Design review of an antibody Fv against the pydA carrier domain

A glutamate on a helix marks this site, where both antibody chains meet it with a mix of aromatic and positively charged side chains. It belongs to the target, the carrier domain of the hybrid PKS-NRPS synthetase pydA from Acremonium sp.

Target sequence: TQLTEAESELAQIWKDVLPQQLQEVHLIDGASDFFQVGGNSMLLIELRRLVASRLQVDIPLLRLFESSTLGAMAAVIQDLS

Starting Fv: VH: QVQLQESGPGLVKPSETLSLTCTVSGFSISFQNWHWVRQAPGKGLEWLGVIEKSGSTYYNTPFTSRLTISVDTSKNQFSLKLSSVTAADTAVYYCARQFFTVFPHWGQGTLVTVSS VL: EIVLTQSPDFQSVTPKEKVTITCRASQSIGGNWHWYQQKPDQSPKLLIKHASYLESGIPSRFSGSGSGTDFTLTINSLEAEDAATYYCQQSSPYSNTFGQGTKLEIK

Modelled complex:
Amino acid sequence: TQLTEAESELAQIWKDVLPQQLQEVHLIDGASDFFQVGGNSMLLIELRRLVASRLQVDIPLLRLFESSTLGAMAAVIQDLS
Amino acid sequence: QVQLQESGPGLVKPSETLSLTCTVSGFSISFQNWHWVRQAPGKGLEWLGVIEKSGSTYYNTPFTSRLTISVDTSKNQFSLKLSSVTAADTAVYYCARQFFTVFPHWGQGTLVTVSS
Amino acid sequence: EIVLTQSPDFQSVTPKEKVTITCRASQSIGGNWHWYQQKPDQSPKLLIKHASYLESGIPSRFSGSGSGTDFTLTINSLEAEDAATYYCQQSSPYSNTFGQGTKLEIK
Repeated sequence: TQLTEAESELAQIWKDVLPQQLQEVHLIDGASDFFQVGGNSMLLIELRRLVASRLQVDIPLLRLFESSTLGAMAAVIQDLS
Repeated sequence: QVQLQESGPGLVKPSETLSLTCTVSGFSISFQNWHWVRQAPGKGLEWLGVIEKSGSTYYNTPFTSRLTISVDTSKNQFSLKLSSVTAADTAVYYCARQFFTVFPHWGQGTLVTVSS
Repeated sequence: EIVLTQSPDFQSVTPKEKVTITCRASQSIGGNWHWYQQKPDQSPKLLIKHASYLESGIPSRFSGSGSGTDFTLTINSLEAEDAATYYCQQSSPYSNTFGQGTKLEIK
């Protein structure tokens, strides 16, 4: 399936945050879960920083944790933008 | 797929109100943030303001007393009114769609000349 | 207020040369730097977003880099259709700023 505009933008940030080796073997789509594709709590903190600086969305870390699929995370971020 | 088109009078007399409309197709206007940007002949781009999906408006500082941006959801249009115009307001006016921090979609622009 | 200053204002260039355009912000900003191309009598076109990410459909000869206050747009092996004016853009909460523009012409 094709990514939404918001999912495409967030996927670029995920790829900057996630380990390079894991990115080469994964196809990221809306159902992909950040923690299942190699993310962790430290990387989620970095993801939050990039969301704030690039997209100008200040989102609590807990909200990111609770919405950990690309699709759910993108939707929450877009709603707050 | 997303298309924006500016429309309105190309000539406005000094001291009067410049009024432009941007017609949007491909998206519902209600769920997006919409901007006006202008460009005086031979000059650079100047951001004027935004109307956000919430209905909130924010204007570039020099224009806060003269600029109104509004939306008409029934026509899928948003509008600019700039009061008390002078020759310095002669410019090409663009409408643009915001996506996060970028403007990926712009109208073609419309020249408005302020002259007697 | 954030002021964006581009350099140079104008450059006459030969096809196939490498071209570098810079943008300096009056204060440090995050990753919300963007570049637009505007050809004569056309509306601006998004080229590069978030300092270094090419917008879909933009040729790979364009690239961007930088952080903090200094950002660059690079065109590797300039082509004739790249004759245009280039603008950097910064977004901050409730406000947007464009640089003054850099005009490229073909010799």

All structures and outcomes here are computed predictions about the interface, not measurements. Binder residues are labelled HC (heavy chain) or LC (light chain), and unlabelled residues are the target's. Numbering runs sequentially along each chain and follows no antibody scheme.

At the start, that glutamate, E9, forms a salt bridge with LC K49, hydrogen-bonds to LC H50 and lies against HC F99 and HC F100. Each mutant is made from the parent, meaning the best design so far.

1. In the model, LC G31Y renders the binder far less sticky toward the target. The parent's glycine, in CDR-L1, only grazes S53 and R54. The mutant cannot be placed on the target with confidence, so it is only an inference that a bulky ring fits poorly here. The parent stands.

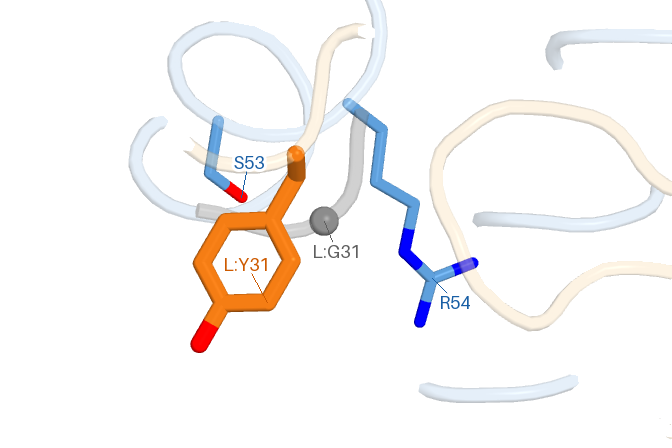
LC G31Y beside target S53 and R54, with the old side chain gray, the new one orange and target residues blue. Throughout, dashed lines are the polar contacts of just the one model drawn; the discussion ignores those that don't recur across predictions.

2. The binder with LC K49R is a far weaker predicted hit than the parent. This framework lysine pairs with E9, and the arginine version yields no reliable complex. Since the swap preserves charge, the likely difficulty is arginine's longer reach and broader tip. Lysine stays.

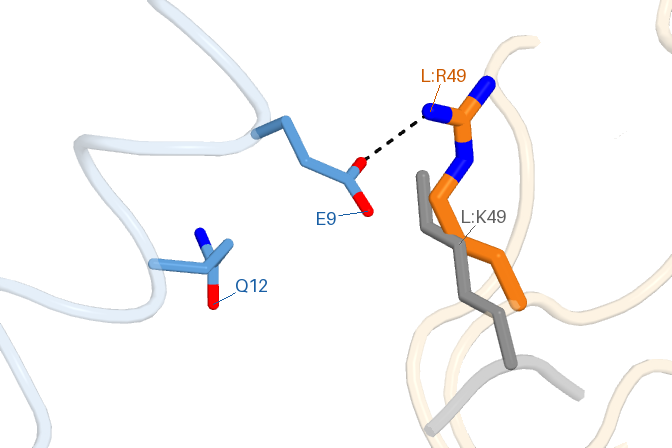
LC K49R with target E9 and Q12.

3. The binder bearing LC S91H is predicted to stick to the target better than the parent. Serine in CDR-L3 hydrogen-bonds through its backbone to Q56, in a target loop. Histidine keeps that bond, adds another and rests against the glutamine, a fuller contact that plausibly explains the gain. This mutant becomes the parent.

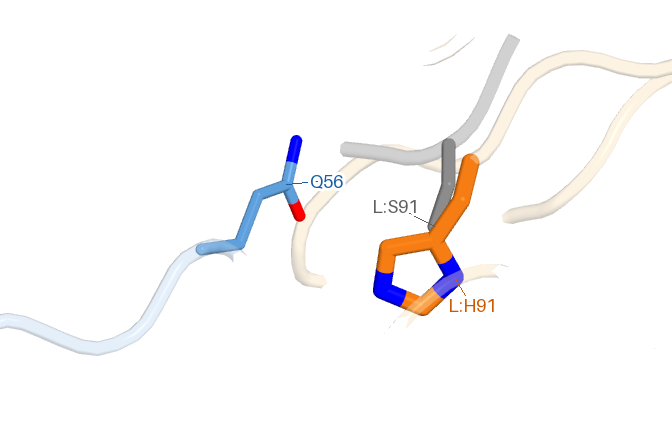
LC S91H with target Q56.

4. With LC Y53T included, the binder is expected to underperform the parent. The CDR-L2 tyrosine lies along Q12 and R54 and hydrogen-bonds to D16 and R54. Threonine retains only the Q12 contact, apparently too short to reach the rest. Elsewhere, HC K53 loses its bond to the D79 backbone. The swap is dropped.

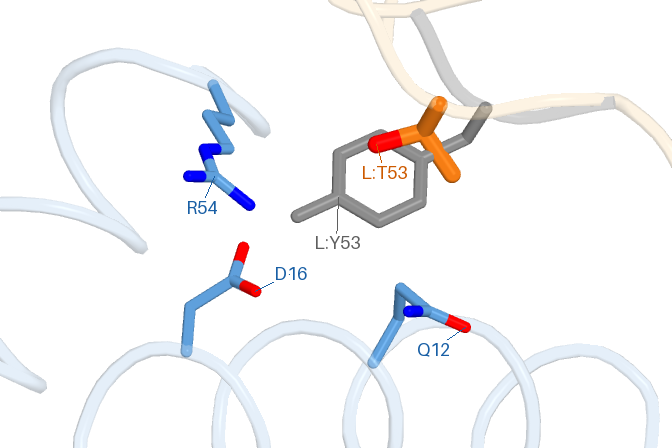
LC Y53T with target Q12, D16 and R54.

5. The HC Q32N/LC G31E mutant, built from the parent, is by far the stronger predicted binder. Neither glutamine nor asparagine at HC 32, in CDR-H1, holds a lasting contact with the target. At LC 31, a glycine that merely brushes S53 gives way to a glutamate that forms a salt bridge with R54. That pairing is a plausible cause, but neither swap is tested alone. Both carry forward.

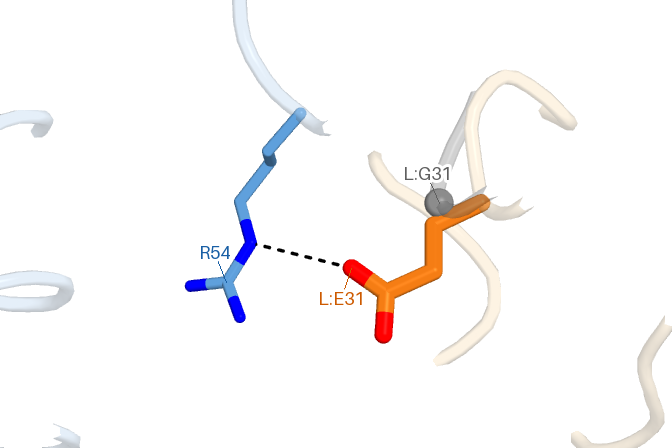
LC G31E with target R54.

6. As modelled, HC N33T/LC E31H makes the binder much less sticky than the parent. HC N33, in CDR-H1, only skims S81, while LC E31 pairs with R54. The mutant has no dependable placement. Losing the negative charge beside the arginine could be responsible, and histidine is a ring like the earlier tyrosine, but the HC swap may contribute. Neither is kept.

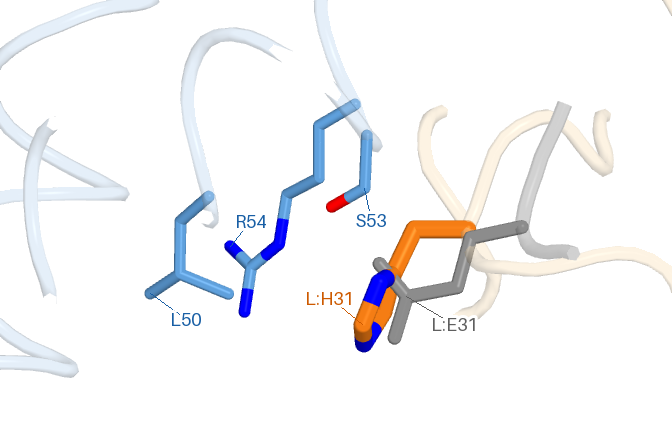
LC E31H with target L50, S53 and R54.

7. The binder with HC F100Y is a weaker computed hit than the parent. This CDR-H3 phenylalanine nestles among L55, V57 and I77 and also meets E9, Q78 and S81. Tyrosine keeps all of these and adds a hydrogen bond to the Q78 backbone, so the contacts alone do not explain the loss. Taking a hydroxyl out of water may cost more than the bond repays. Phenylalanine stays.

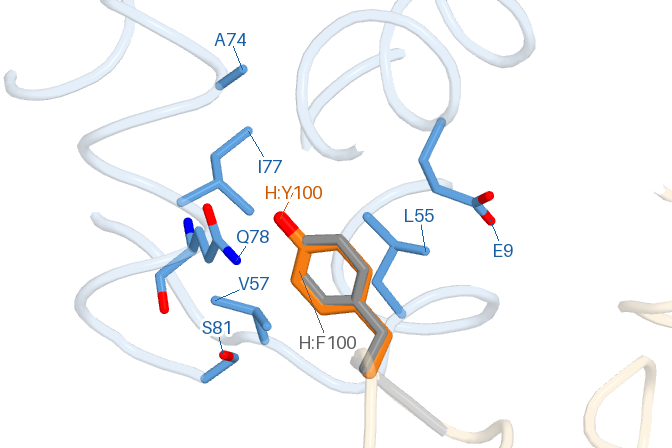
HC F100Y among target E9, L55, V57, I77, Q78 and S81.

8. The binder bearing HC F100L is predicted to stick far worse than the parent. Leucine is hydrophobic too, yet no trustworthy complex emerges. Together with the tyrosine result, this suggests that the patch formed by L55, V57 and I77 suits a side chain that is large, flat and wholly nonpolar. The parent is unchanged.

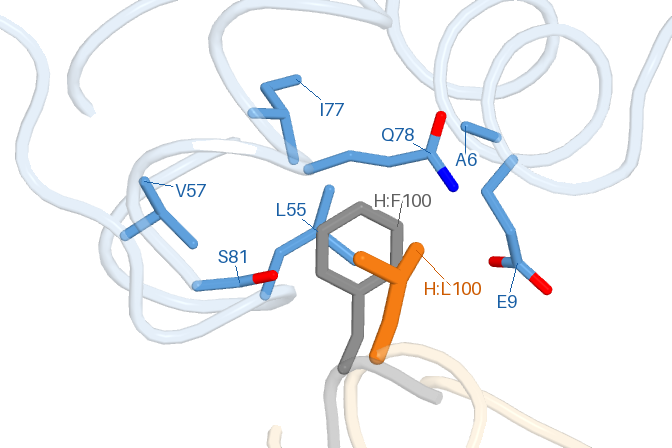
HC F100L among target A6, E9, L55, V57, I77, Q78 and S81.

9. With LC Y53R/LC H91A in place, the binder is expected to fall far short of the parent. Arginine at LC 53 still touches Q12 and turns the hydrogen bond with D16 into a salt bridge, but it puts positive charge close to R54, where the ring used to lie. Alanine at LC 91 keeps the backbone bond to Q56. Repulsion may outweigh the new bridge, though removing the histidine could also matter. Both swaps are dropped.

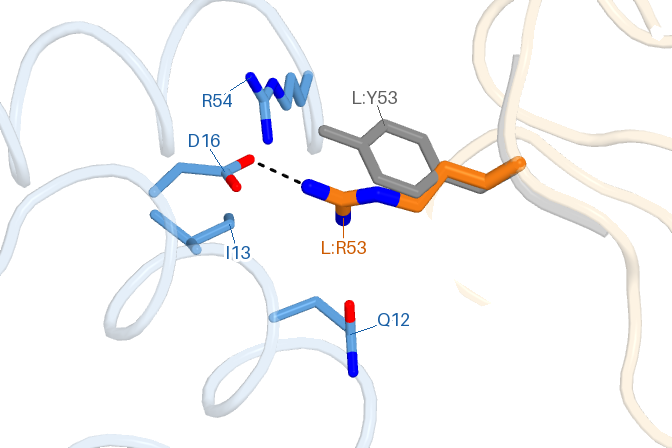
LC Y53R with target Q12, I13, D16 and R54.

10. Built from the parent, the LC W33L mutant is the stronger binder in the prediction. Neither residue at this CDR-L1 position makes steady contact with the target, and neighbouring LC N32 loses its bond to the S53 backbone and its close fit against Q56. The contacts do not account for the gain, though a smaller side chain may let the loop settle differently. This mutant becomes the parent.

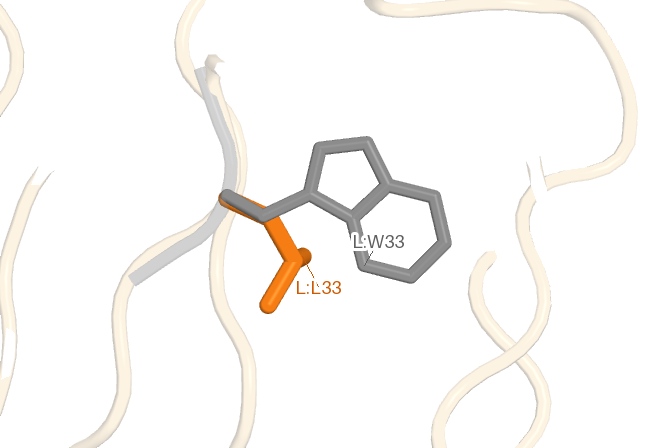
LC W33L, with no target residue near enough to be drawn.

11. In this background, LC Y53T renders the modelled binder less sticky. Tyrosine lies against Q12 and R54 and bonds to D16, whereas threonine now has no lasting contact. HC T101 gains a bond to the R54 backbone, and LC E31 regains a salt bridge with R54 that the current parent lacks. These apparently fail to make up for the ring, and tyrosine stays.

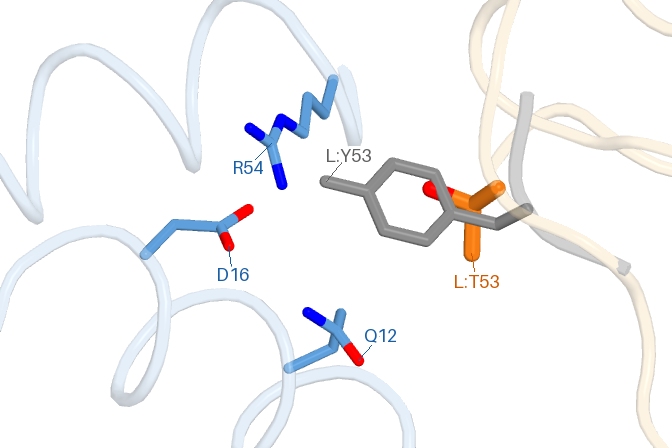
LC Y53T beside target Q12, D16 and R54.

12. The binder with HC R97L/LC N32D is a much weaker predicted hit than the parent. HC R97, in CDR-H3, forms a salt bridge with E5, while LC N32, in CDR-L1, just grazes Q56. How the mutant sits is uncertain. Leucine cannot replace the charge pair, which is a likely cost, but its effect cannot be separated from that of the aspartate. Neither swap is retained.

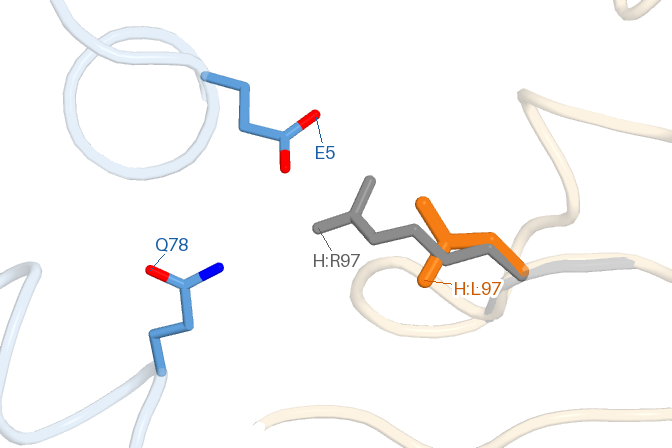
HC R97L, overlaid on the parent's pose, with target E5 and Q78.

13. The binder bearing LC H50K is computed to stick far worse than the parent. The CDR-L2 histidine hydrogen-bonds to E9 and leans on R54. Lysine could in principle pair with E9, but the model finds no convincing complex. A flexible positive side chain may be a poor substitute for a compact ring so near R54 and LC K49. Histidine stays.

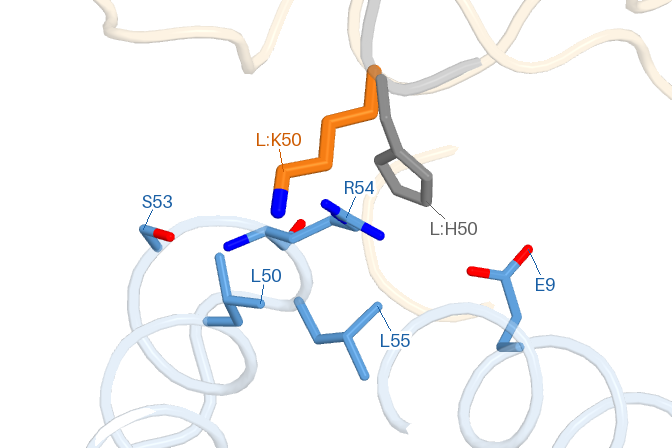
LC H50K, overlaid on the parent's pose, with target E9, L50, S53, R54 and L55.

14. With LC N32Y/LC Y53K included, the binder is expected to underperform the parent by a wide margin. The swaps replace an asparagine lightly touching Q56 and the tyrosine spanning Q12, D16 and R54, and the new contacts cannot be read reliably. Lysine may be repelled by R54, as proposed for arginine, and added bulk at LC 32 may also hurt. The parent stands.

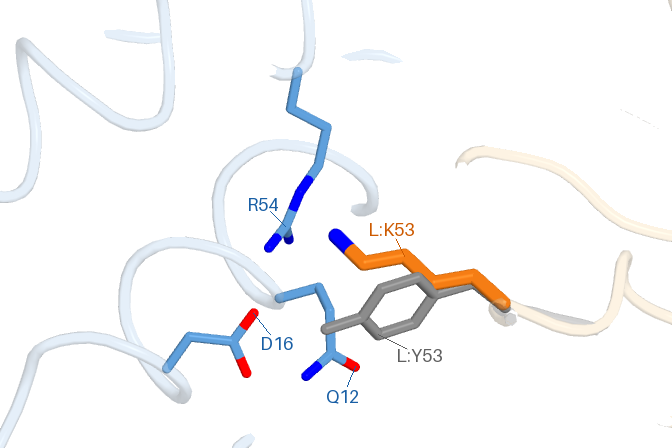
LC Y53K, overlaid on the parent's pose, with target Q12, D16 and R54.

15. The HC K53R/LC N32M mutant, made from the parent, is much the weaker predicted binder. HC K53, in CDR-H2, hydrogen-bonds to the backbone of Q78 and D79, while LC N32 sits at the fringe of Q56. No well-defined complex results. Arginine may fit those backbone carbonyls less well than lysine, but the methionine could equally be responsible. Both swaps are dropped.

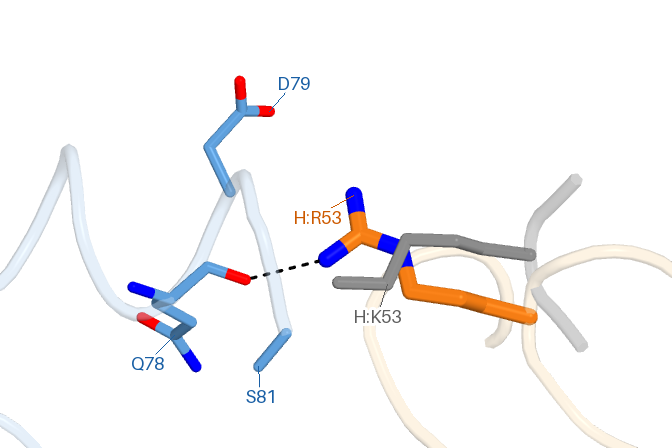
HC K53R with target Q78, D79 and S81.

16. In the prediction, HC E52L/HC F100L leaves the binder far less sticky. HC E52, in CDR-H2, has no consistent target contact, whereas HC F100 covers the hydrophobic patch. The mutant cannot be positioned reliably. HC F100L alone already causes a large drop, so little can be learned about HC E52L. Neither is kept.

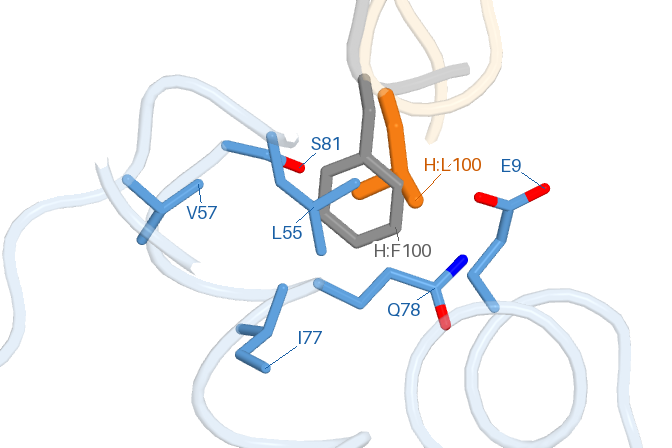
HC F100L with target E9, L55, V57, I77, Q78 and S81.

The best design overall is mutant 10, which carries HC Q32N/LC G31E/LC W33L/LC S91H. It is predicted to bind far better than the start, and its interface is modelled with confidence.

Final Fv: VH: QVQLQESGPGLVKPSETLSLTCTVSGFSISFNNWHWVRQAPGKGLEWLGVIEKSGSTYYNTPFTSRLTISVDTSKNQFSLKLSSVTAADTAVYYCARQFFTVFPHWGQGTLVTVSS VL: EIVLTQSPDFQSVTPKEKVTITCRASQSIGENLHWYQQKPDQSPKLLIKHASYLESGIPSRFSGSGSGTDFTLTINSLEAEDAATYYCQQHSPYSNTFGQGTKLEIK

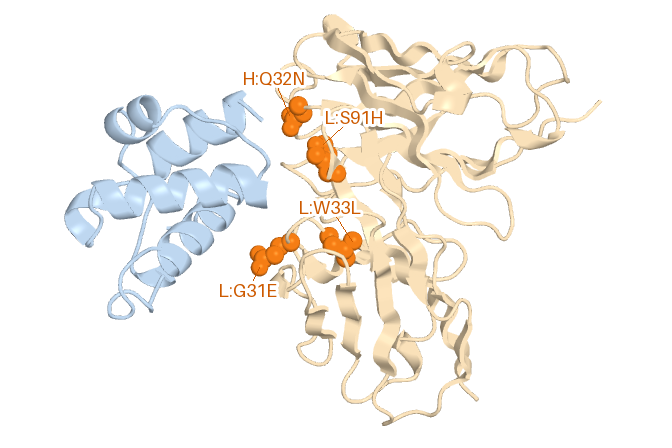
The whole final complex, with the target pale blue, the binder pale orange and side chains that differ from the start as orange spheres.

For this target, the predictions favor a nonpolar ring surrounded by closely fitted polar contacts. HC F100 covers L55, V57 and I77, with HC F99 against E5, A6 and E9 and HC T101 against Q56. The target's glutamates take positive or hydrogen-bonding partners: HC R97 for E5, and LC K49 and LC H50 for E9. HC K53 donates hydrogen bonds to the Q78 and D79 backbone, and LC Y53 offers a long, uncharged ring that can lie on R54 while reaching D16.

At the edges, the predictions favor histidine at LC 91, leucine at LC 33, and glutamate at LC 31 together with asparagine at HC 32. The reasons are less certain, since neither the LC E31 salt bridge nor the extra LC H91 contacts persist in the final model.

They disfavor rings at LC 31, short or positive side chains at LC 53, and lysine at LC 50. They also warn against swaps that look conservative, since LC K49R, HC F100Y and HC F100L each weaken predicted binding.